Student: The target is a RelE/ParE family toxin, the toxin half of a type II toxin-antitoxin system, from Gammaproteobacteria.
Target sequence: MASYELKWKPSASRELRHLPPPVIASLTTLIEGLKDNPHPSGAKKMTGMQDIWRVREGDYRVVYRISGTILTVEIIRVGHRREIYR
Starting binder: SRLRRKARRALRRFLKAAKKELRANPGDDDAIDQASFDLSQVRDSLIEALEEEFPDVSPGEIEAVVDRFADEVKNAIYALDDEQRRRLRAQQ
Nothing here is measured in a lab: the structures are computed, and each effect is called from how a structure prediction model rates the interface. The first round pairs D38S, on the binder's helix 2, with D81I, on its helix 3. What happens?

Tutor: Predicted affinity falls sharply, so the starting design stays the reference. Binder Asp81 forms a salt bridge with target Arg81, and Ile81 has no steady contact to replace it. Position 38 only grazes target Thr47 before and after. Binder Asp29 picks up a salt bridge with Arg81, but that doesn't rescue the design. Losing a negative charge beside an arginine is a likely cause, though the pair leaves D38S untested alone.

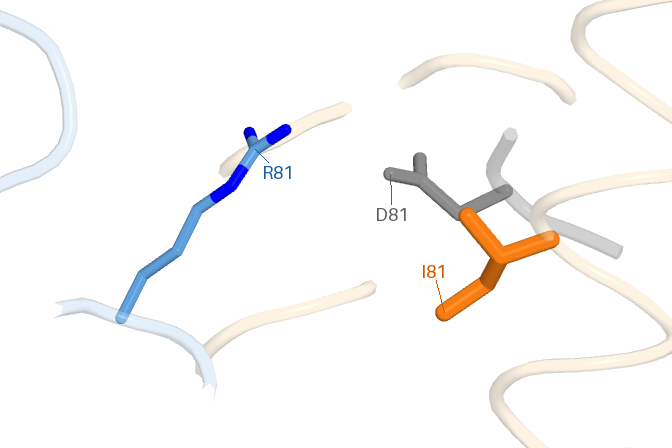
Close-up of D81I near target Arg81, with the old side chain gray, the new one orange and the target blue. Only one of the repeated predictions is pictured each time, with dashes for its possible hydrogen bonds; the text goes by what most predictions agree on, which may be fewer bonds.

Student: Next come D38N and D82L, again one substitution on each helix. Does the neighbouring position behave differently?

Tutor: The modelled interface deteriorates, less drastically this time, and the reference is unchanged. Binder Asp82 loses its salt bridge with target Arg82, and Leu82 makes no steady contact. Asn38 still only brushes Thr47. Three polar contacts appear elsewhere: Asp29 with Arg81, Asp30 with Arg56 and Asn75 with Arg82. They don't make up the loss. An uncharged leucine probably suits this arginine-rich edge poorly, but the two substitutions can't be separated.

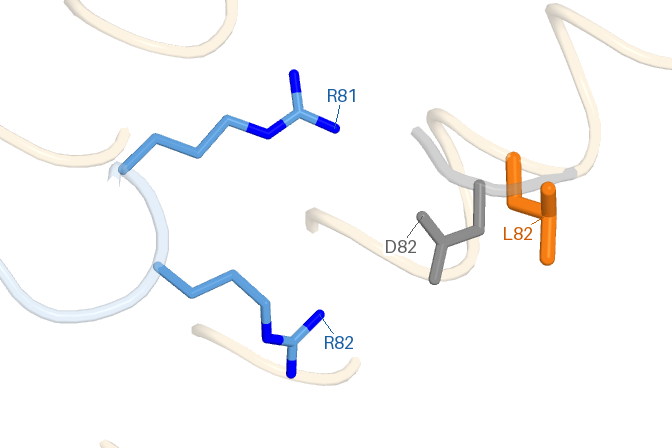
Close-up of D82L with target Arg81 and Arg82.

Student: What if acids are added instead? This round has S40D on helix 2 and K74D on helix 3.

Tutor: Computed binding is about level, so the pair is not carried forward. Lys74's side chain hydrogen-bonds to the backbone of target Arg82; Asp74 forms salt bridges with Arg82 and Arg86 instead. At position 40, a hydrogen bond to the backbone of target Tyr85 gives way to packing against that residue. Meanwhile binder Asp82 loses its salt bridge with Arg82. The new acid may partly take over from an existing one, which would leave little net gain.

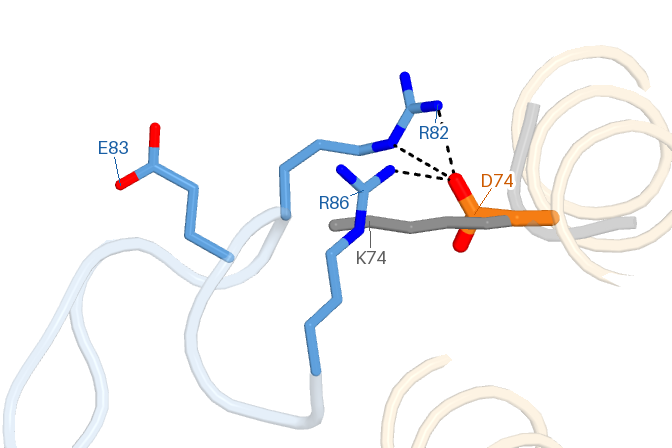
Close-up of K74D with target Arg82, Glu83 and Arg86.

Student: Position 74 returns as K74L, with N75D beside it on helix 3. How does that pair fare?

Tutor: Predicted affinity rises, and both substitutions enter the reference. Leu74 packs against target Arg86, while Asp75, where asparagine had no steady contact, forms a salt bridge with the same arginine. Asp29 and Asp30 also gain salt bridges, with Arg81 and Arg56, although Ser40 loses its hydrogen bond to Tyr85's backbone. Greasy contact plus opposite charge plausibly suits Arg86, but the round doesn't show which substitution matters more.

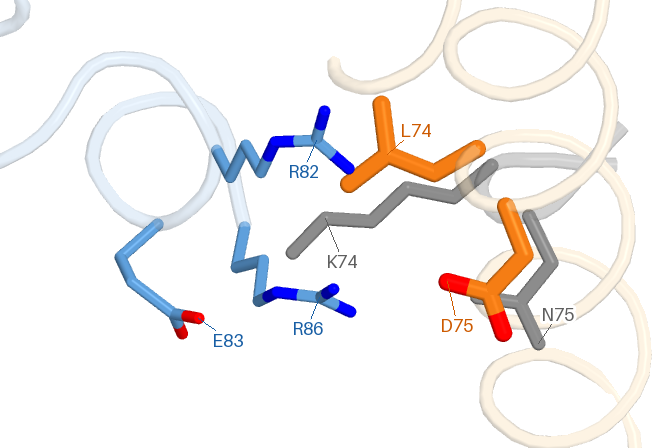
Close-up of K74L and N75D with target Arg82, Glu83 and Arg86.

Student: Now S36L on helix 2 and Y78D on helix 3. Would another acid help among those arginines?

Tutor: Not in this combination: the modelled interface deteriorates badly, and the reference holds. Asp78 does gain salt bridges with target Arg81 and Arg82, but it gives up tyrosine's packing on Arg81. The contacts of Leu74 and Asp75 with Arg86 vanish too. Leu36 packs on target Tyr85 just as Ser36 does. Charge alone may not replace a broad aromatic side chain here, though S36L could share the blame.

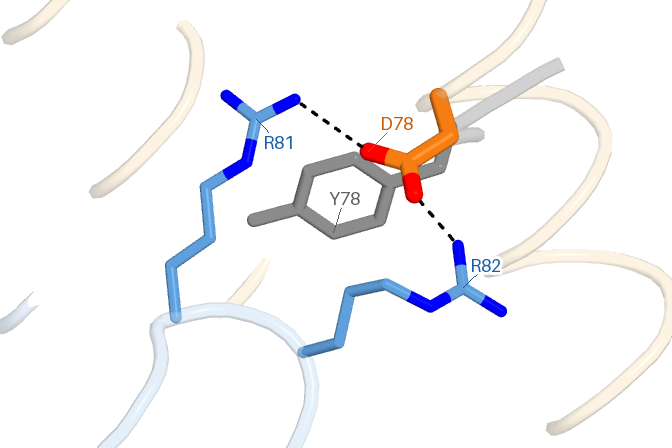
Close-up of Y78D with target Arg81 and Arg82.

Student: The following round trims one side chain and makes another polar: Q34N on helix 2 and L74Q on helix 3. What is the result?

Tutor: Computed binding drops steeply, and neither substitution is kept. The model no longer places the binder reliably, so the new contacts can't be read. What is at stake is clearer: Gln34 packs on target Lys44 and Thr47 and hydrogen-bonds to Thr47, including its backbone, while Leu74 packs on Arg86. Asparagine is shorter and may not reach as well, but the pair doesn't isolate that effect.

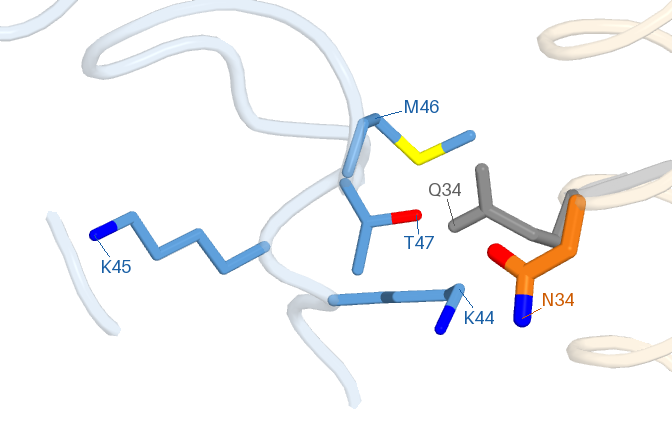
Close-up of Q34N, laid onto the earlier design's pose, with target Lys44, Lys45, Met46 and Thr47.

Student: Y78F, on helix 3, comes alone. It removes just a hydroxyl group; does that matter?

Tutor: It does, and favourably: predicted affinity goes up, so Phe78 joins the reference. Tyr78's hydrogen bond to the backbone of target Arg81 disappears, yet the ring still packs on Arg81 and Arg82. Asp29's salt bridge with Arg81 is also lost. The contact list therefore doesn't explain the gain; one possibility is that a less polar ring is happier buried against the arginine side chains.

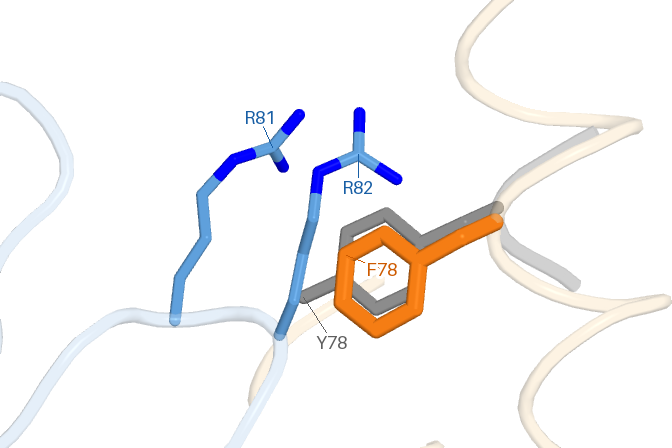
Close-up of Y78F with target Arg81 and Arg82.

Student: And F78E, also alone, at that same helix 3 position?

Tutor: The modelled interface is far weaker, and Phe78 remains. Glu78 forms salt bridges with target Arg82 and Arg86 and packs on Arg82, but its packing on Arg81 is gone. Because this is a single substitution, the comparison is clean: the predictions prefer the aromatic ring to an acid here, even with arginines close by. Lost ring contact is the likely reason.

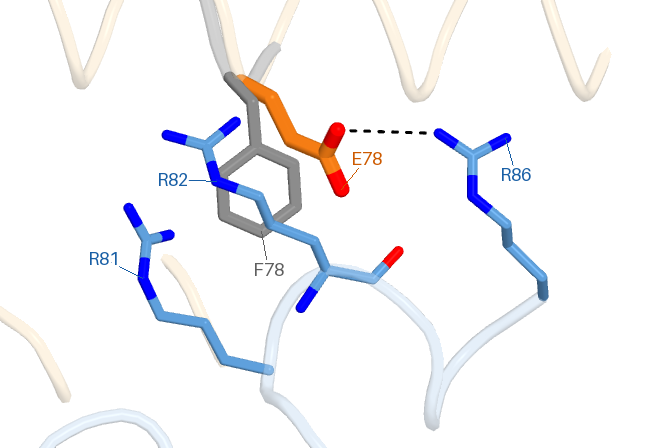
Close-up of F78E with target Arg81, Arg82 and Arg86.

Student: Back to helix 2, where D33N and S36N arrive together. Is asparagine a fair stand-in for aspartate?

Tutor: Not on this evidence: computed binding falls heavily, and the reference stays put. The predicted placement becomes too uncertain to read new contacts. In the reference, Asp33 forms salt bridges with target Arg54 and Arg61 and packs on both and on Tyr85, which Ser36 also touches. Asparagine is similar in size to aspartate but carries no charge, a plausible reason for the drop. Still, S36N changes at the same time.

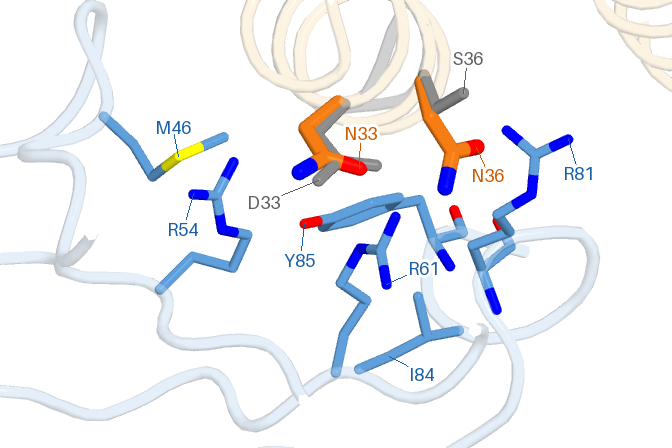
Close-up of D33N and S36N, laid onto the earlier design's pose, with target Met46, Arg54, Arg61, Arg81, Ile84 and Tyr85.

Student: F37Y and S40V are next, one helical turn apart on helix 2. Does the added hydroxyl do any good?

Tutor: Together they send predicted affinity far down, so neither is adopted. Tyr37 keeps every packing partner of Phe37: target Met46, Met49, Ile52 and Tyr85. Val40 even packs on Tyr85, which Ser40 merely grazes. The one listed loss is Gln41's packing on Met49, too little to account for such a fall. A polar hydroxyl in a greasy pocket may be costly, but that remains a guess.

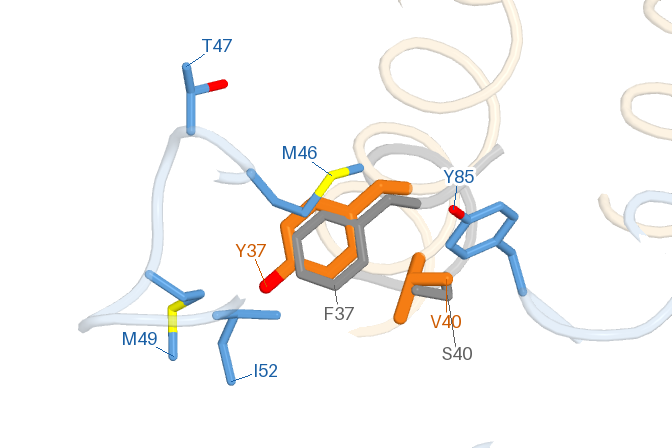
Close-up of F37Y and S40V with target Met46, Thr47, Met49, Ile52 and Tyr85.

Student: L11F moves to helix 1. Can a larger side chain there influence binding?

Tutor: Hardly, by this prediction: computed binding is essentially unchanged, and Leu11 stays. Neither leucine nor phenylalanine has steady contact with the target, which fits the flat result.

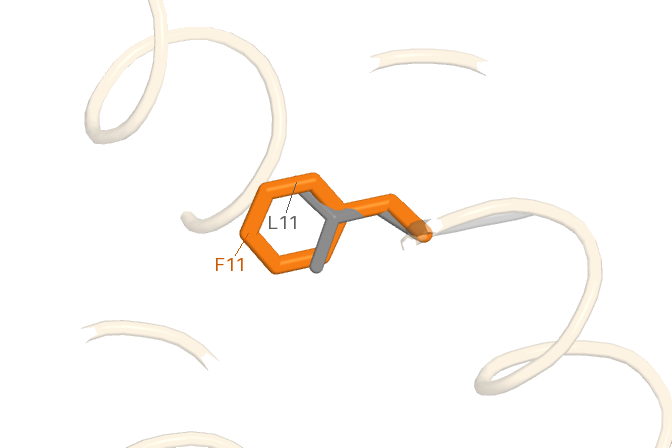
Close-up of L11F, with no target residue near enough to be drawn.

Student: Helix 1 features again with F14Q, joined by Q41L on helix 2. What does this round do?

Tutor: The modelled interface improves, and both substitutions pass into the reference. Position 14 has no steady target contact either way. Gln41 packs on target Met49; Leu41 packs on Met49 and also on Gly48. A greasy side chain plausibly suits that methionine better than an amide, but F14Q could contribute without touching the target, so the credit stays shared.

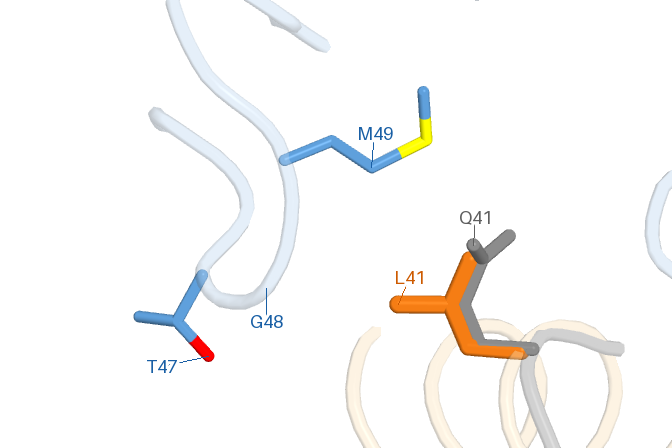
Close-up of Q41L with target Thr47, Gly48 and Met49.

Student: D38Y puts a large ring at the helix 2 position seen in the first two rounds, this time alone. Does size help?

Tutor: No, computed binding goes down, and Asp38 is retained. Tyr38 makes only slight contact with target Thr47 and Gly48, and nearby Gln34 stops packing on Lys44. The direct contacts explain little. Losing a negative charge near the target's lysines may matter, which would also fit the earlier serine and asparagine rounds.

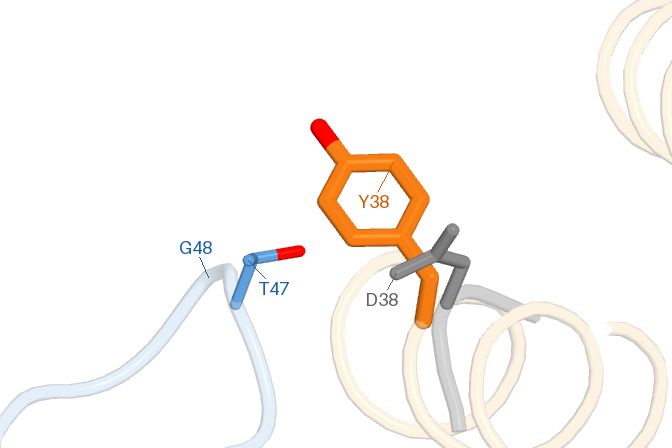
Close-up of D38Y with target Thr47 and Gly48.

Student: What about changing both helix 3 acids at once, with D81Q and D82Y?

Tutor: Predicted affinity plunges, and both aspartates stay. Gln81 swaps the salt bridge with target Arg81 for a hydrogen bond, while Tyr82 finds no steady contact in place of Asp82's salt bridge with Arg82. On helix 2, Asp29 loses contacts with Arg56 and Arg61, and Gln34 loses Lys44. Two missing negative charges beside arginines offer a simple explanation, without saying which counts more.

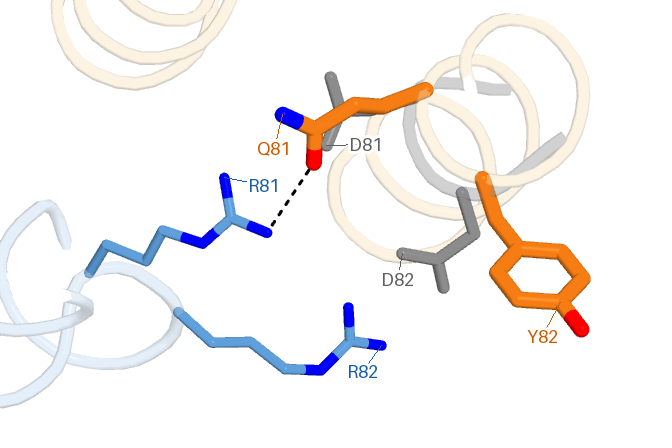
Close-up of D81Q and D82Y with target Arg81 and Arg82.

Student: F37L and F78L replace an aromatic on each helix with leucine. Is being greasy enough?

Tutor: Apparently not for the pair: the modelled interface worsens greatly, leaving the reference as it is. Leu37 still packs on target Met46, Met49 and Tyr85 but loses Ile52; Leu78 keeps Arg82 but loses Arg81. A new salt bridge between Asp82 and Arg81 doesn't compensate. Leucine's smaller surface probably covers less at one or both sites.

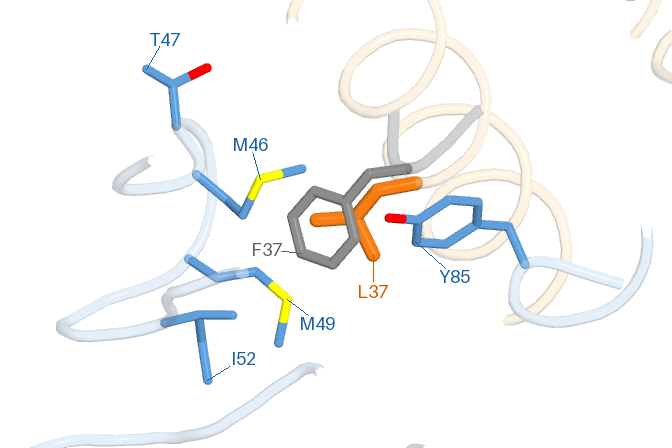
Close-up of F37L with target Met46, Thr47, Met49, Ile52 and Tyr85.

Student: Then F78W goes the other way in size, alongside D82S on helix 3. Does a bigger ring do better?

Tutor: This combination doesn't: computed binding falls by a large margin, and it is set aside. Trp78 still packs on target Arg81 and Arg82, but Ser82 barely meets Arg82 where Asp82 has a salt bridge. Asp81's salt bridge with Arg81 goes as well. The lost charge pairing is a likely contributor; whether tryptophan itself is tolerated stays open.

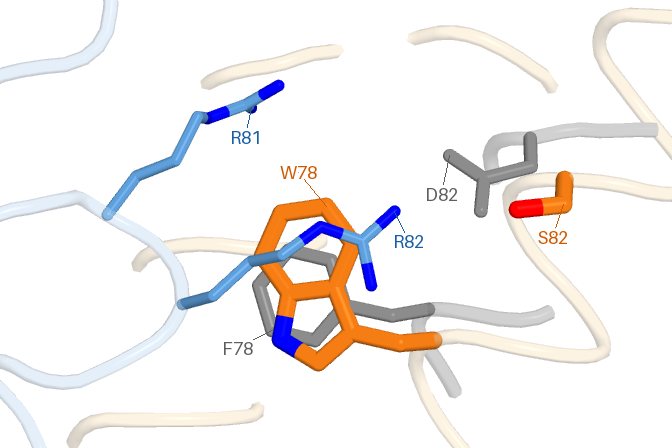
Close-up of F78W and D82S with target Arg81 and Arg82.

Student: F37N tests a small polar side chain at the helix 2 position, with nothing else changed. How does it fare?

Tutor: Predicted affinity collapses, and Phe37 stays. Asn37 gains a hydrogen bond to the backbone of target Thr47 but loses packing on Met49 and Ile52. Asp30 and Gln34 also stop packing on Lys44, and Asp29 loses its salt bridge with Arg61. A small polar group seems a poor match for this greasy patch.

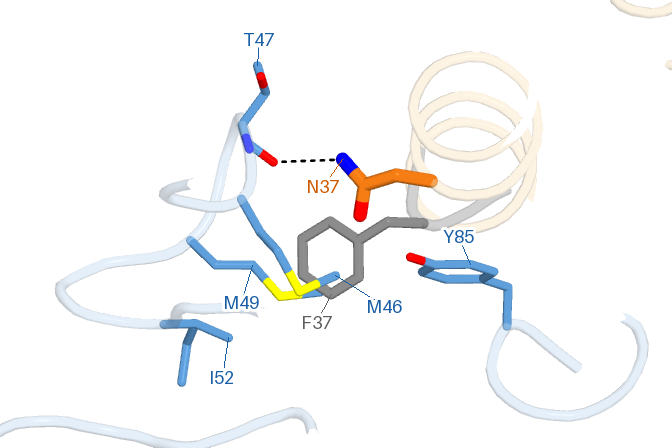
Close-up of F37N with target Met46, Thr47, Met49, Ile52 and Tyr85.

Student: Which design comes out on top, then?

Tutor: The reference from the F14Q and Q41L round, which also carries K74L, N75D and Y78F. Its predicted affinity is far above the starting design's.
Final binder: SRLRRKARRALRRQLKAAKKELRANPGDDDAIDQASFDLSLVRDSLIEALEEEFPDVSPGEIEAVVDRFADEVLDAIFALDDEQRRRLRAQQ

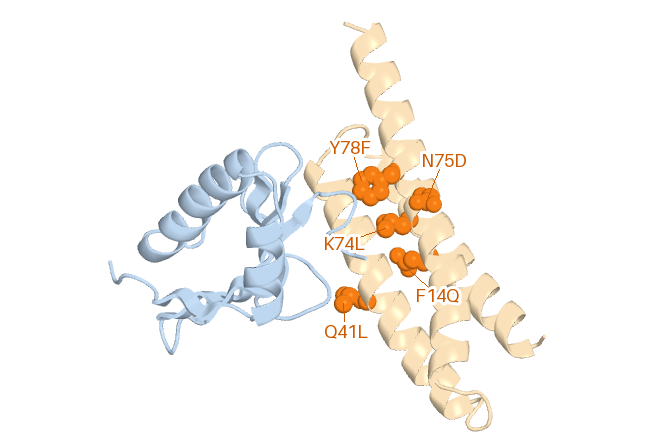
The whole final complex, target pale blue and binder pale orange, with side chains that differ from the start as orange spheres.

Student: So what does this target want from a binder?

Tutor: The predictions favor two helices that combine greasy contact with negative charge. On helix 2, they favor phenylalanine at 37, against target Met46, Met49, Ile52 and Tyr85; asparagine fails there alone, and tyrosine and leucine fail in pairs. Leucine at 41 looks helpful beside Met49, with the credit shared with F14Q. Gln34 and Asp33 look worth keeping, for Thr47 and for Arg54 and Arg61, though each is tested only in a pair.

On helix 3, phenylalanine at 78 is the clearest preference: it beats tyrosine and glutamate in single substitutions. Asp81 and Asp82 face Arg81 and Arg82, and every round that removes either one is predicted to bind worse, always with a second change present. Leu74 and Asp75 together suit Arg86.

What to avoid is stripping acids from the arginine-facing positions, or trading the central aromatics for polar or charged groups. An extra salt bridge isn't automatically a gain: Glu78 makes two and still loses badly in the prediction. Asp38 also seems best left alone, even though its contacts don't show why.